The target is murein peptide amidase A from Actinomycetota: MVNAGAAAIAALLLTLPASAHARRVVLGHSVEGRPVDAVELGDPHSSNKLLVVGCIHGNECAGLAIVGALERLPMPAGLDLWVIENLNPDGHAAGTRQNAHGVDLNRNFPWVWRPLGGIYDSGPRPLSEPESRIAYHLILRVRPRISIWFHQHERLVDESGGDIAVERRFSALVGLPLRRLLREPGSAVGWENHRFPGTTAFVVELPAGSLPSAAAVRYARAVLALARKSAG

The starting design is a 76-residue helical minibinder: DDDDELYLTPAEERELERLIRRLERAAARGNEEAAELAEVLRDMRDAVRQGRGKGMRQEYLSFRNYIRKLIARGRV

The two are predicted to dock like this:
């Protein structure tokens, strides 16, 4: 009897990649009412979940080019990739670091949060800003094992407190030096890494200015390469 | 990290429940911030009840202290 053959066929069918549908979701709205969108790419049933955030400081949005490239590339099998395209659409429209309330979203997360002012204003409390709550709730729901937050313009991969092997691999893939930035209170990666041990959330600082199309594709391919689990 | 696990005594759990109910009443009157805070506290309560309080102590204390200030000021 060919029960082993039937099981092998069934296992192959169950492991086939899901449709390459890009599923667009409005996660919520900014202070000024602009939609904050996510796109889910690849296989929504995979436990291999990653997150990319294209922009959190509105004057540091070169990562939007990488987001665009990811949406055009075929997804490898066994990946559920979530992309928050632009977490700060109001800041992007105004050319400001902060959101429309004047809050630095990367000081508004609930790990070692404290009151700060000026261009680093941390808001009246952790998660005071609708944009920060959007990312917070998506991360709670999706539980990505790797989250990549694009910033600029320091040209580095940051040792953000997760698994350094993941960060070092991304550094090698994109040709940016691995550095450790000053830890800031209320940062998104600080919160994510602290709240979810075993997760690696990290910052990538892109070069200044616009990202050329070829470079954007290179970064996007590096994200997909990182999504592959180590053979070990 | 290793010291940031949230445990609640029975008295602290009763306070958390009181805070959630107060926020829910304010949310029913249209207070959007109270609705958001209630959701956060419900998620934390559920996580603690399931033994998943790791990494949550400072986060909880920040929200509790802020909500106590809102109550003291008559905002919820």
């Amino acid at each position: 009897m060919v029960n082993a053959g039937a099981a092998a066929i069934a296992a192959l069918l169950l492991t086939l990649p899901a449709s390459a549908h890009a599923r667009r979701v409005v996660l919520g709205h900014s202070v000024e009412g602009r939609p904050v969108d996510a796109v889910e790419l690849g296989d929504p049933h995979s436990s291999n979940k990653l997150l990319v955030v294209g922009c959190i400081h509105g004057n540091e949005c070169a990562g939007l080019a990488i987001v665009g490239a990811l949406e055009r590339l075929p997804m490898p099998a066994g990946l559920d990739l979530w992309v928050i395209e632009n977490l700060n659409p109001d800041g992007h429209a105004a050319g400001t670091r902060q959101n429309a309330h004047g809050v630095d979203l990367n000081r508004n997360f609930p790990w070692v949060w404290r009151p700060l002012g000026g261009i680093y204003d941390s808001g009246p409390r952790p998660l005071s800003e609708p944009e920060s709550r959007i990312a917070y709730h998506l991360i709670l729901r999706v539980r990505p094992r790797i989250s990549i937050w694009f910033h600029q313009h320091e040209r580095l991969v940051d040792e953000s407190g997760g698994d350094i092997a993941v960060e070092r691999r991304f550094s090698a893939l994109v040709g940016l030096p691995l550095r450790r930035l000053l830890r800031e209170p209320g940062s998104a990666v600080g919160w994510e890494n602290h709240r979810f041990p075993g997760t690696t959330a990290f910052v990538v600082e892109l070069p200044a200015g616009s990202l050329p199309s070829a470079a954007a594709v290179r970064y996007a391919r590096a994200v997909l390469a990182l999504a592959r689990k180590s053979a070990g | 990290d290793d010291d940031d696990e949230l445990y609640l005594t029975p008295a602290e759990e009763r306070e958390l429940e009181r805070l959630i109910r107060r926020l829910e009443r304010a949310a029913a009157r249209g207070n959007e911030e109270a609705a958001e805070l209630a959701e956060v506290l419900r998620d934390m309560r559920d996580a603690v009840r399931q033994g998943r309080g790791k990494g949550m102590r400072q986060e909880y204390l920040s929200f509790r202290n802020y909500i106590r200030k809102l109550i003291a000021r008559g905002r919820v």

The site on the target combines a nonpolar patch (Pro110, Trp111, Pro126, Leu127, Tyr136, Trp191) with several arginines (Arg125, Arg133, Arg143, Arg195). The binder faces it mainly with helices 3 and 4. Below, every residue numbered above 76 is the target's, and the rest are the binder's.

All structures and binding outcomes here are computed, not measured. Each trial mutates the incumbent, the best design so far, and is compared with it.

## Trial 1: Glu59 and Phe63

Problem: What does Glu59Leu+Phe63Val do in helix 4?

Solution: Predicted affinity is far lower. In the starting design, Glu59 hydrogen-bonds to the target's Tyr136 and Trp191, while Phe63 rests against Pro110, Pro126 and Leu127. The variant has no reliable pose, and either mutation could be responsible.

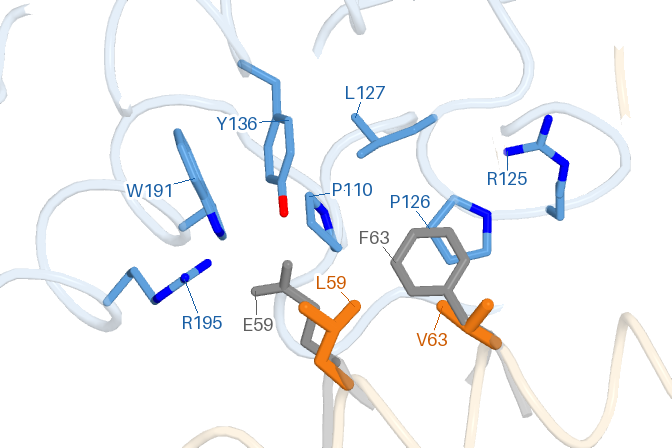
Glu59Leu+Phe63Val laid onto the earlier pose, with old side chains gray, new ones orange, and target residues, including Pro110, Tyr136 and Trp191, blue. Throughout, dashed lines are the polar contacts of just the one model drawn; a bond that most other predictions lack is treated as absent in the text.

## Trial 2: Asp1

Problem: Does Asp1Ser, at the binder's N-terminus, matter?

Solution: Predicted affinity is about the same. Asp1 only grazes the target's His194, and serine finds no lasting partner. Glu33 also stops packing against Arg125, at no apparent cost. The starting design stays.

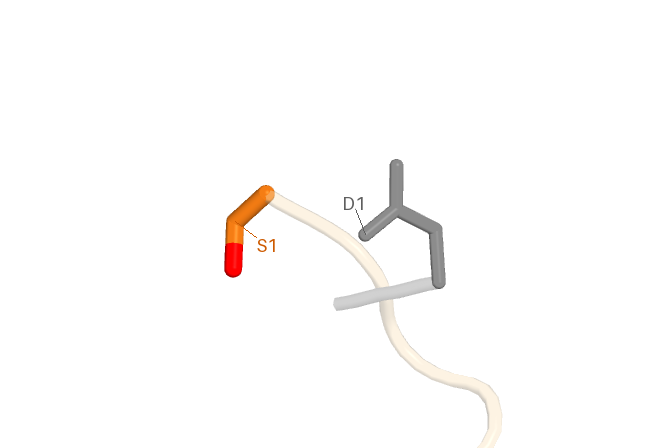
Asp1Ser, with the old binder laid onto the new pose and no target residue close enough to draw.

## Trial 3: Ala47 and Met56

Problem: How does Ala47Asp+Met56Leu, spanning helices 3 and 4, fare?

Solution: Predicted affinity is far higher, and this becomes the incumbent. Where alanine had no steady contact, Asp47 forms salt bridges with the target's Arg143 and Arg195. Leu56 lies against Arg195 as methionine did. Elsewhere, Arg52 meets Arg143, while Asp4 leaves His194 and Glu33 loses its packing against Arg125. Charge pairing looks like the cause, though this trial alone cannot separate the mutations.

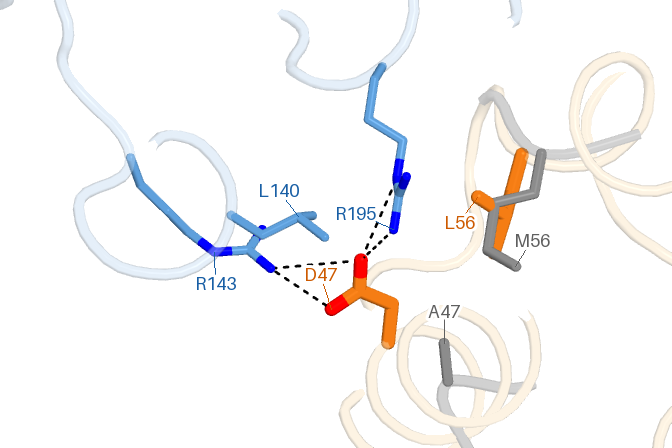
Ala47Asp+Met56Leu with the target's Leu140, Arg143 and Arg195.

## Trial 4: Asp43

Problem: What comes of Asp43Gln in helix 3?

Solution: Little changes in predicted affinity, so the incumbent stays. Glutamine keeps aspartate's contact with the target's Leu140 but drops its hydrogen bond to His137, suggesting that this bond contributes little.

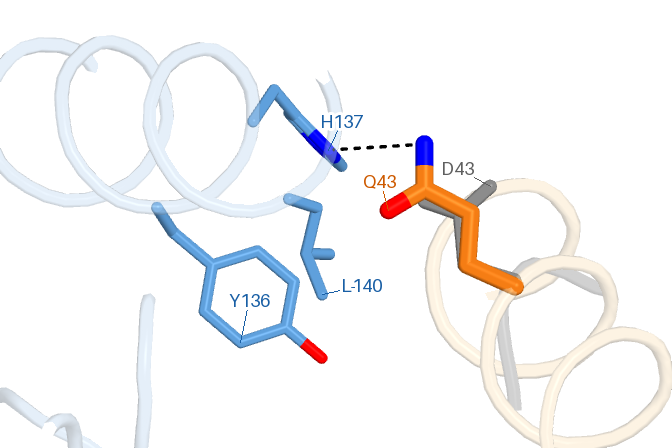
Asp43Gln beside the target's Tyr136, His137 and Leu140.

## Trial 5: Glu59

Problem: What does Glu59Tyr do on its own?

Solution: It leaves predicted affinity far lower, with no dependable pose. The incumbent's Glu59 hydrogen-bonds to Tyr136 and Trp191 and forms a salt bridge with Arg195. A bulky, neutral ring probably cannot replace a carboxylate among these partners.

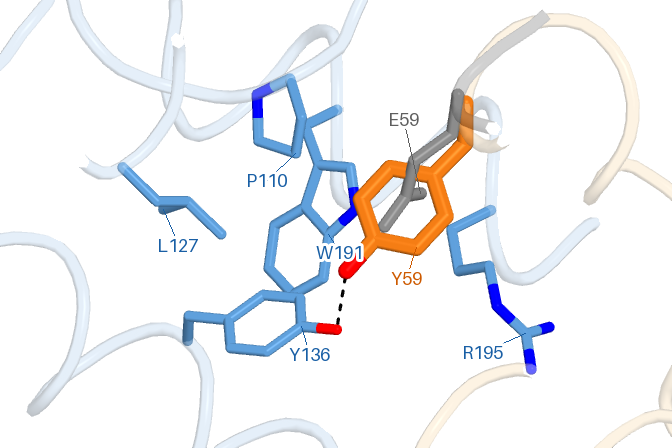
Glu59Tyr among target residues including Tyr136, Trp191 and Arg195.

## Trial 6: Asp43 again

Problem: How does Asp43Glu, a longer acid, compare?

Solution: Predicted affinity is essentially unchanged, and Asp43 stays. Glutamate preserves both the hydrogen bond to His137 and the packing against Leu140, so its extra reach seems to add nothing.

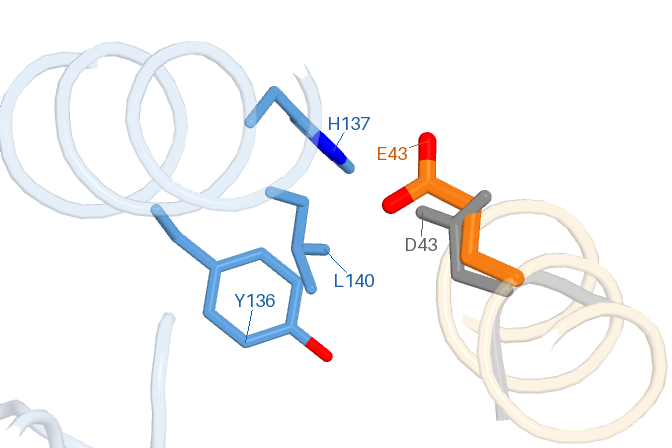
Asp43Glu with the target's Tyr136, His137 and Leu140.

## Trial 7: Asp43 and Tyr66

Problem: What happens with Asp43Tyr+Tyr66Ile, across helices 3 and 4?

Solution: Predicted affinity holds about level, and neither mutation is kept. The binder sits differently, however. Position 43 moves from His137 and Leu140 to Arg125 and Ser128, while position 66 moves from Arg125 to His137 and Leu140. Similar outcomes can hide different interfaces.

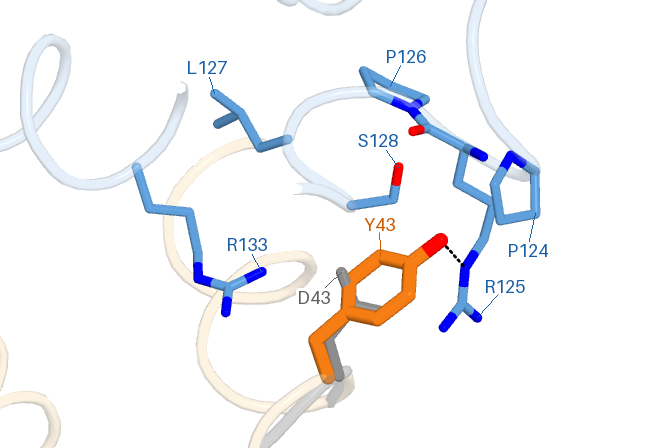
Asp43Tyr near the target's Arg125 and Ser128, with the old binder laid onto the new pose.

## Trial 8: Gln58

Problem: Does Gln58Ile in helix 4 make a difference?

Solution: There is no clear shift in predicted affinity. Glutamine already leans on the target's Trp111, and isoleucine reaches Val112 too. The added nonpolar contact brings no evident benefit, and Gln58 remains.

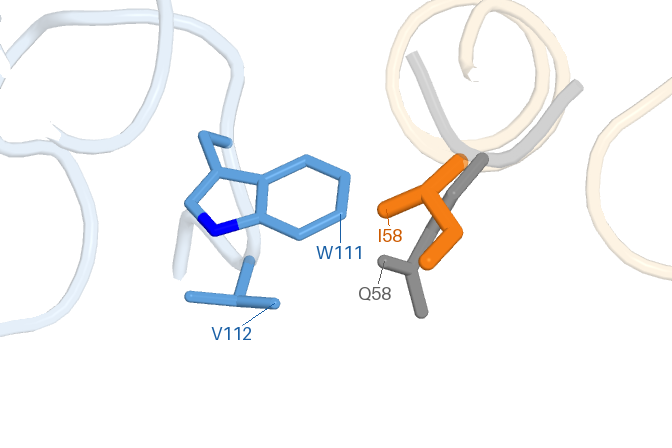
Gln58Ile beside the target's Trp111 and Val112.

## Trial 9: Asp47

Problem: What follows from Asp47Ala, which restores the starting residue?

Solution: Predicted affinity is far lower. The salt bridges to Arg143 and Arg195 vanish, and alanine scarcely reaches Arg195. Because Leu56 is still present, this isolates the value of Asp47, which stays.

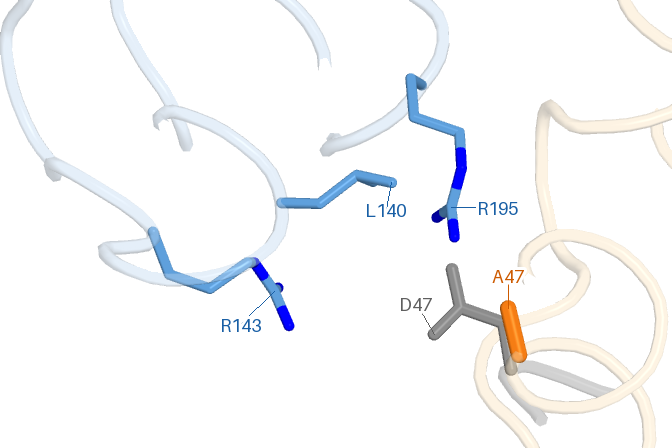
Asp47Ala with the target's Leu140, Arg143 and Arg195.

## Trial 10: Arg52

Problem: How does Arg52Gln, in the loop between helices 3 and 4, fare?

Solution: The variant has lower predicted affinity and is dropped. Arg52 lies against the target's Arg143 despite their like charges, whereas glutamine only brushes Arg143 and Arg195. Arginines can stack, and that packing may outweigh the repulsion here.

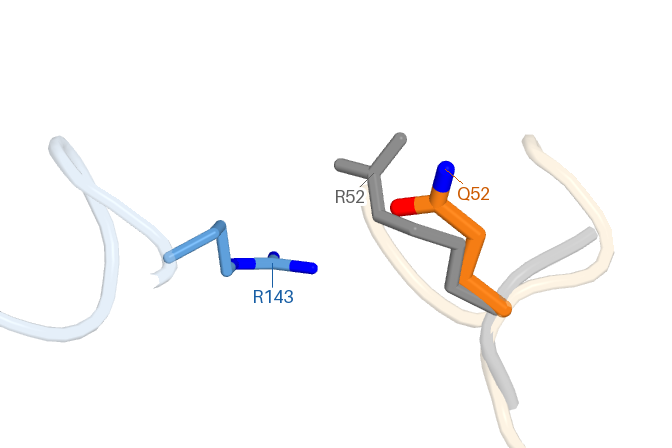
Arg52Gln beside the target's Arg143.

## Trial 11: Val40

Problem: What does Val40Ile do in helix 3?

Solution: Predicted affinity is higher, making this the new incumbent. Valine touches the target's Tyr136, and isoleucine, one carbon larger, keeps that contact while reaching Leu127. It probably fills the nonpolar space more completely.

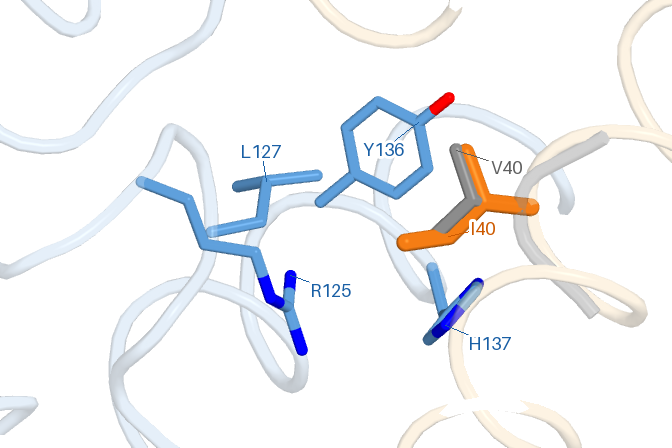
Val40Ile among the target's Arg125, Leu127, Tyr136 and His137.

## Trial 12: Glu39 and Gln58

Problem: How does Glu39Tyr+Gln58Val, in helices 3 and 4, compare?

Solution: The pair gives lower predicted affinity and is not kept. Tyr39 meets His137 as glutamate did, and Val58 adds Val112 to the existing Trp111 contact. These contacts do not explain the decline.

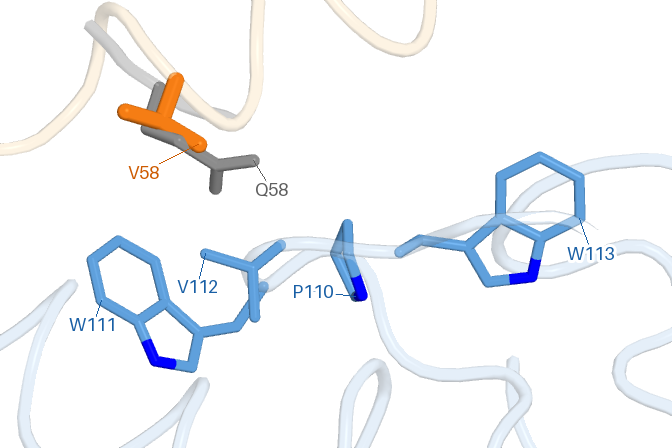
Gln58Val with the target's Pro110, Trp111, Val112 and Trp113.

## Trial 13: Leu37 and Gly55

Problem: What comes of Leu37Glu+Gly55Glu, in helix 3 and the following loop?

Solution: Predicted affinity is far lower, and the binder cannot be placed reliably. In the incumbent, Leu37 rests against Arg125, while Gly55 skims His194 and Arg195. Lost leucine packing or a strained loop could be to blame. Nearby arginines evidently do not guarantee that acids will help.

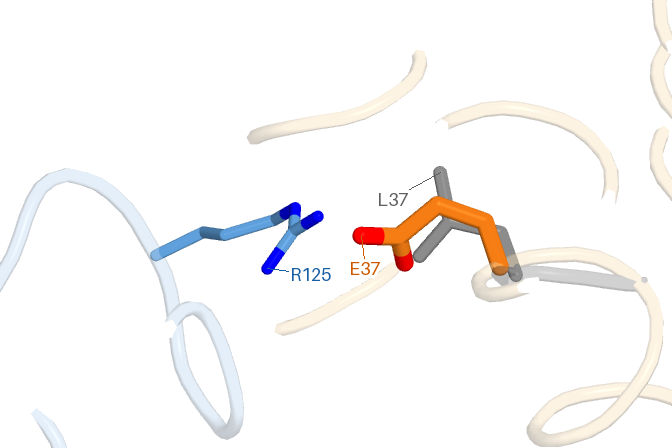
Leu37Glu beside the target's Arg125.

## Trial 14: Glu39 and Glu59

Problem: What happens when Glu39Trp+Glu59Lys replaces two acids?

Solution: The result is far lower predicted affinity and no trustworthy pose. Lysine puts a positive charge where Glu59 paired with Arg195, a plausible cause. Tryptophan, replacing the glutamate beside His137, may also contribute.

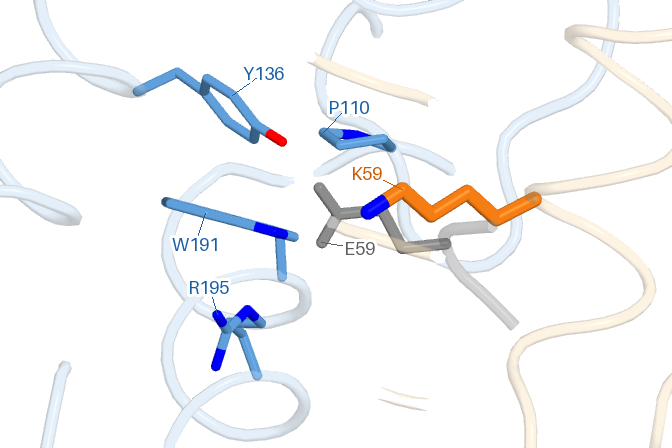
Glu59Lys among the target's Pro110, Tyr136, Trp191 and Arg195.

## Trial 15: Glu36

Problem: What is the effect of Glu36Trp in helix 3?

Solution: Predicted affinity ends up far lower, and the pose is uncertain. Glu36 forms salt bridges with the target's Arg125 and Arg133. Tryptophan cannot supply that charge, and its bulk may also crowd the site.

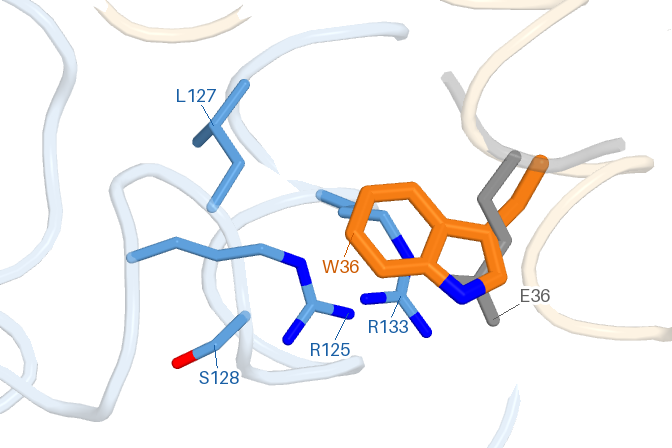
Glu36Trp with the target's Arg125, Leu127, Ser128 and Arg133.

## Trial 16: Glu59 and Phe63 again

Problem: How does Glu59Trp+Phe63Trp fare?

Solution: Predicted affinity is far lower, with no convincing pose, so the incumbent stands. The variant gives up the carboxylate that engages Tyr136, Trp191 and Arg195, and enlarges the ring facing Pro110, Pro126 and Leu127. Given Trial 5, losing Glu59 may be explanation enough.

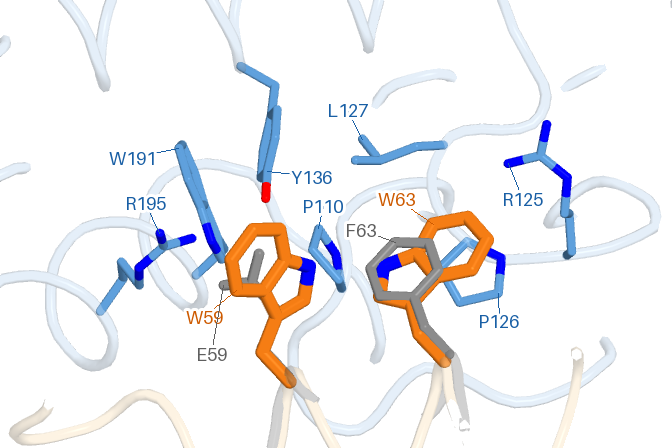
Glu59Trp+Phe63Trp laid onto the earlier pose, near the target's Pro110, Pro126, Tyr136 and Trp191.

## Trial 17: Ser62

Problem: What does Ser62Leu do in helix 4?

Solution: It brings higher predicted affinity and joins the incumbent. Serine hardly reaches the target's Pro110 and Pro126, while leucine settles against both. Proline rings offer nonpolar surface, which likely suits the larger, hydrophobic side chain.

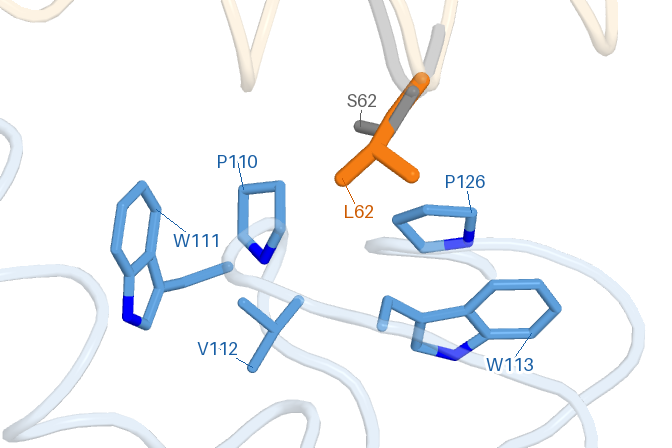
Ser62Leu among target residues including Pro110, Trp111 and Pro126.

## The overall best

The best design carries Val40Ile+Ala47Asp+Met56Leu+Ser62Leu. Its predicted affinity is far higher than the starting design's, and its interface is modelled with confidence.

Its sequence is: DDDDELYLTPAEERELERLIRRLERAAARGNEEAAELAEILRDMRDDVRQGRGKGLRQEYLLFRNYIRKLIARGRV

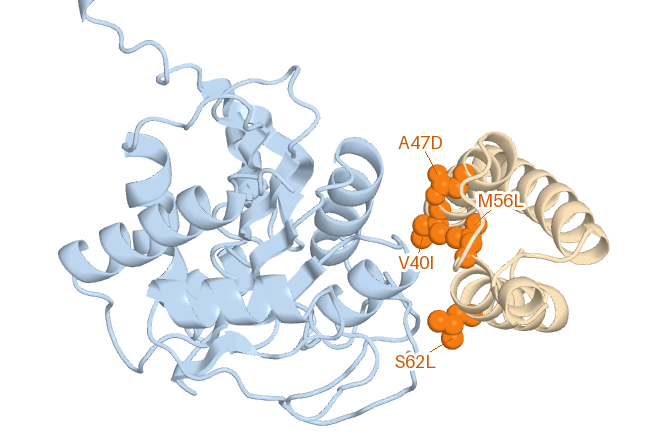
The final complex, with the target pale blue, the binder pale orange, and side chains that differ from the start as orange spheres.

## What this target wants

The predictions favor acids at specific binder positions: Glu36 by the target's Arg125 and Arg133, Asp47 by Arg143 and Arg195, and Glu59 by Tyr136, Trp191 and Arg195. A single mutation at each is enough to make predicted affinity far lower.

They also favor aliphatic side chains large enough to reach the nonpolar patch, with Ile40 against Leu127 and Tyr136, and Leu62 against Pro110 and Pro126. Arg52 is preferred to glutamine despite its positive neighbor. Leu37 and Phe63 look worth keeping for their packing, though neither is tested alone.

Positions 43 and 58 tolerate the single mutations tried, without gain. The predictions argue against trading the paired acids for neutral or positive side chains, and against assuming that an extra contact or an extra negative charge will help wherever it lands.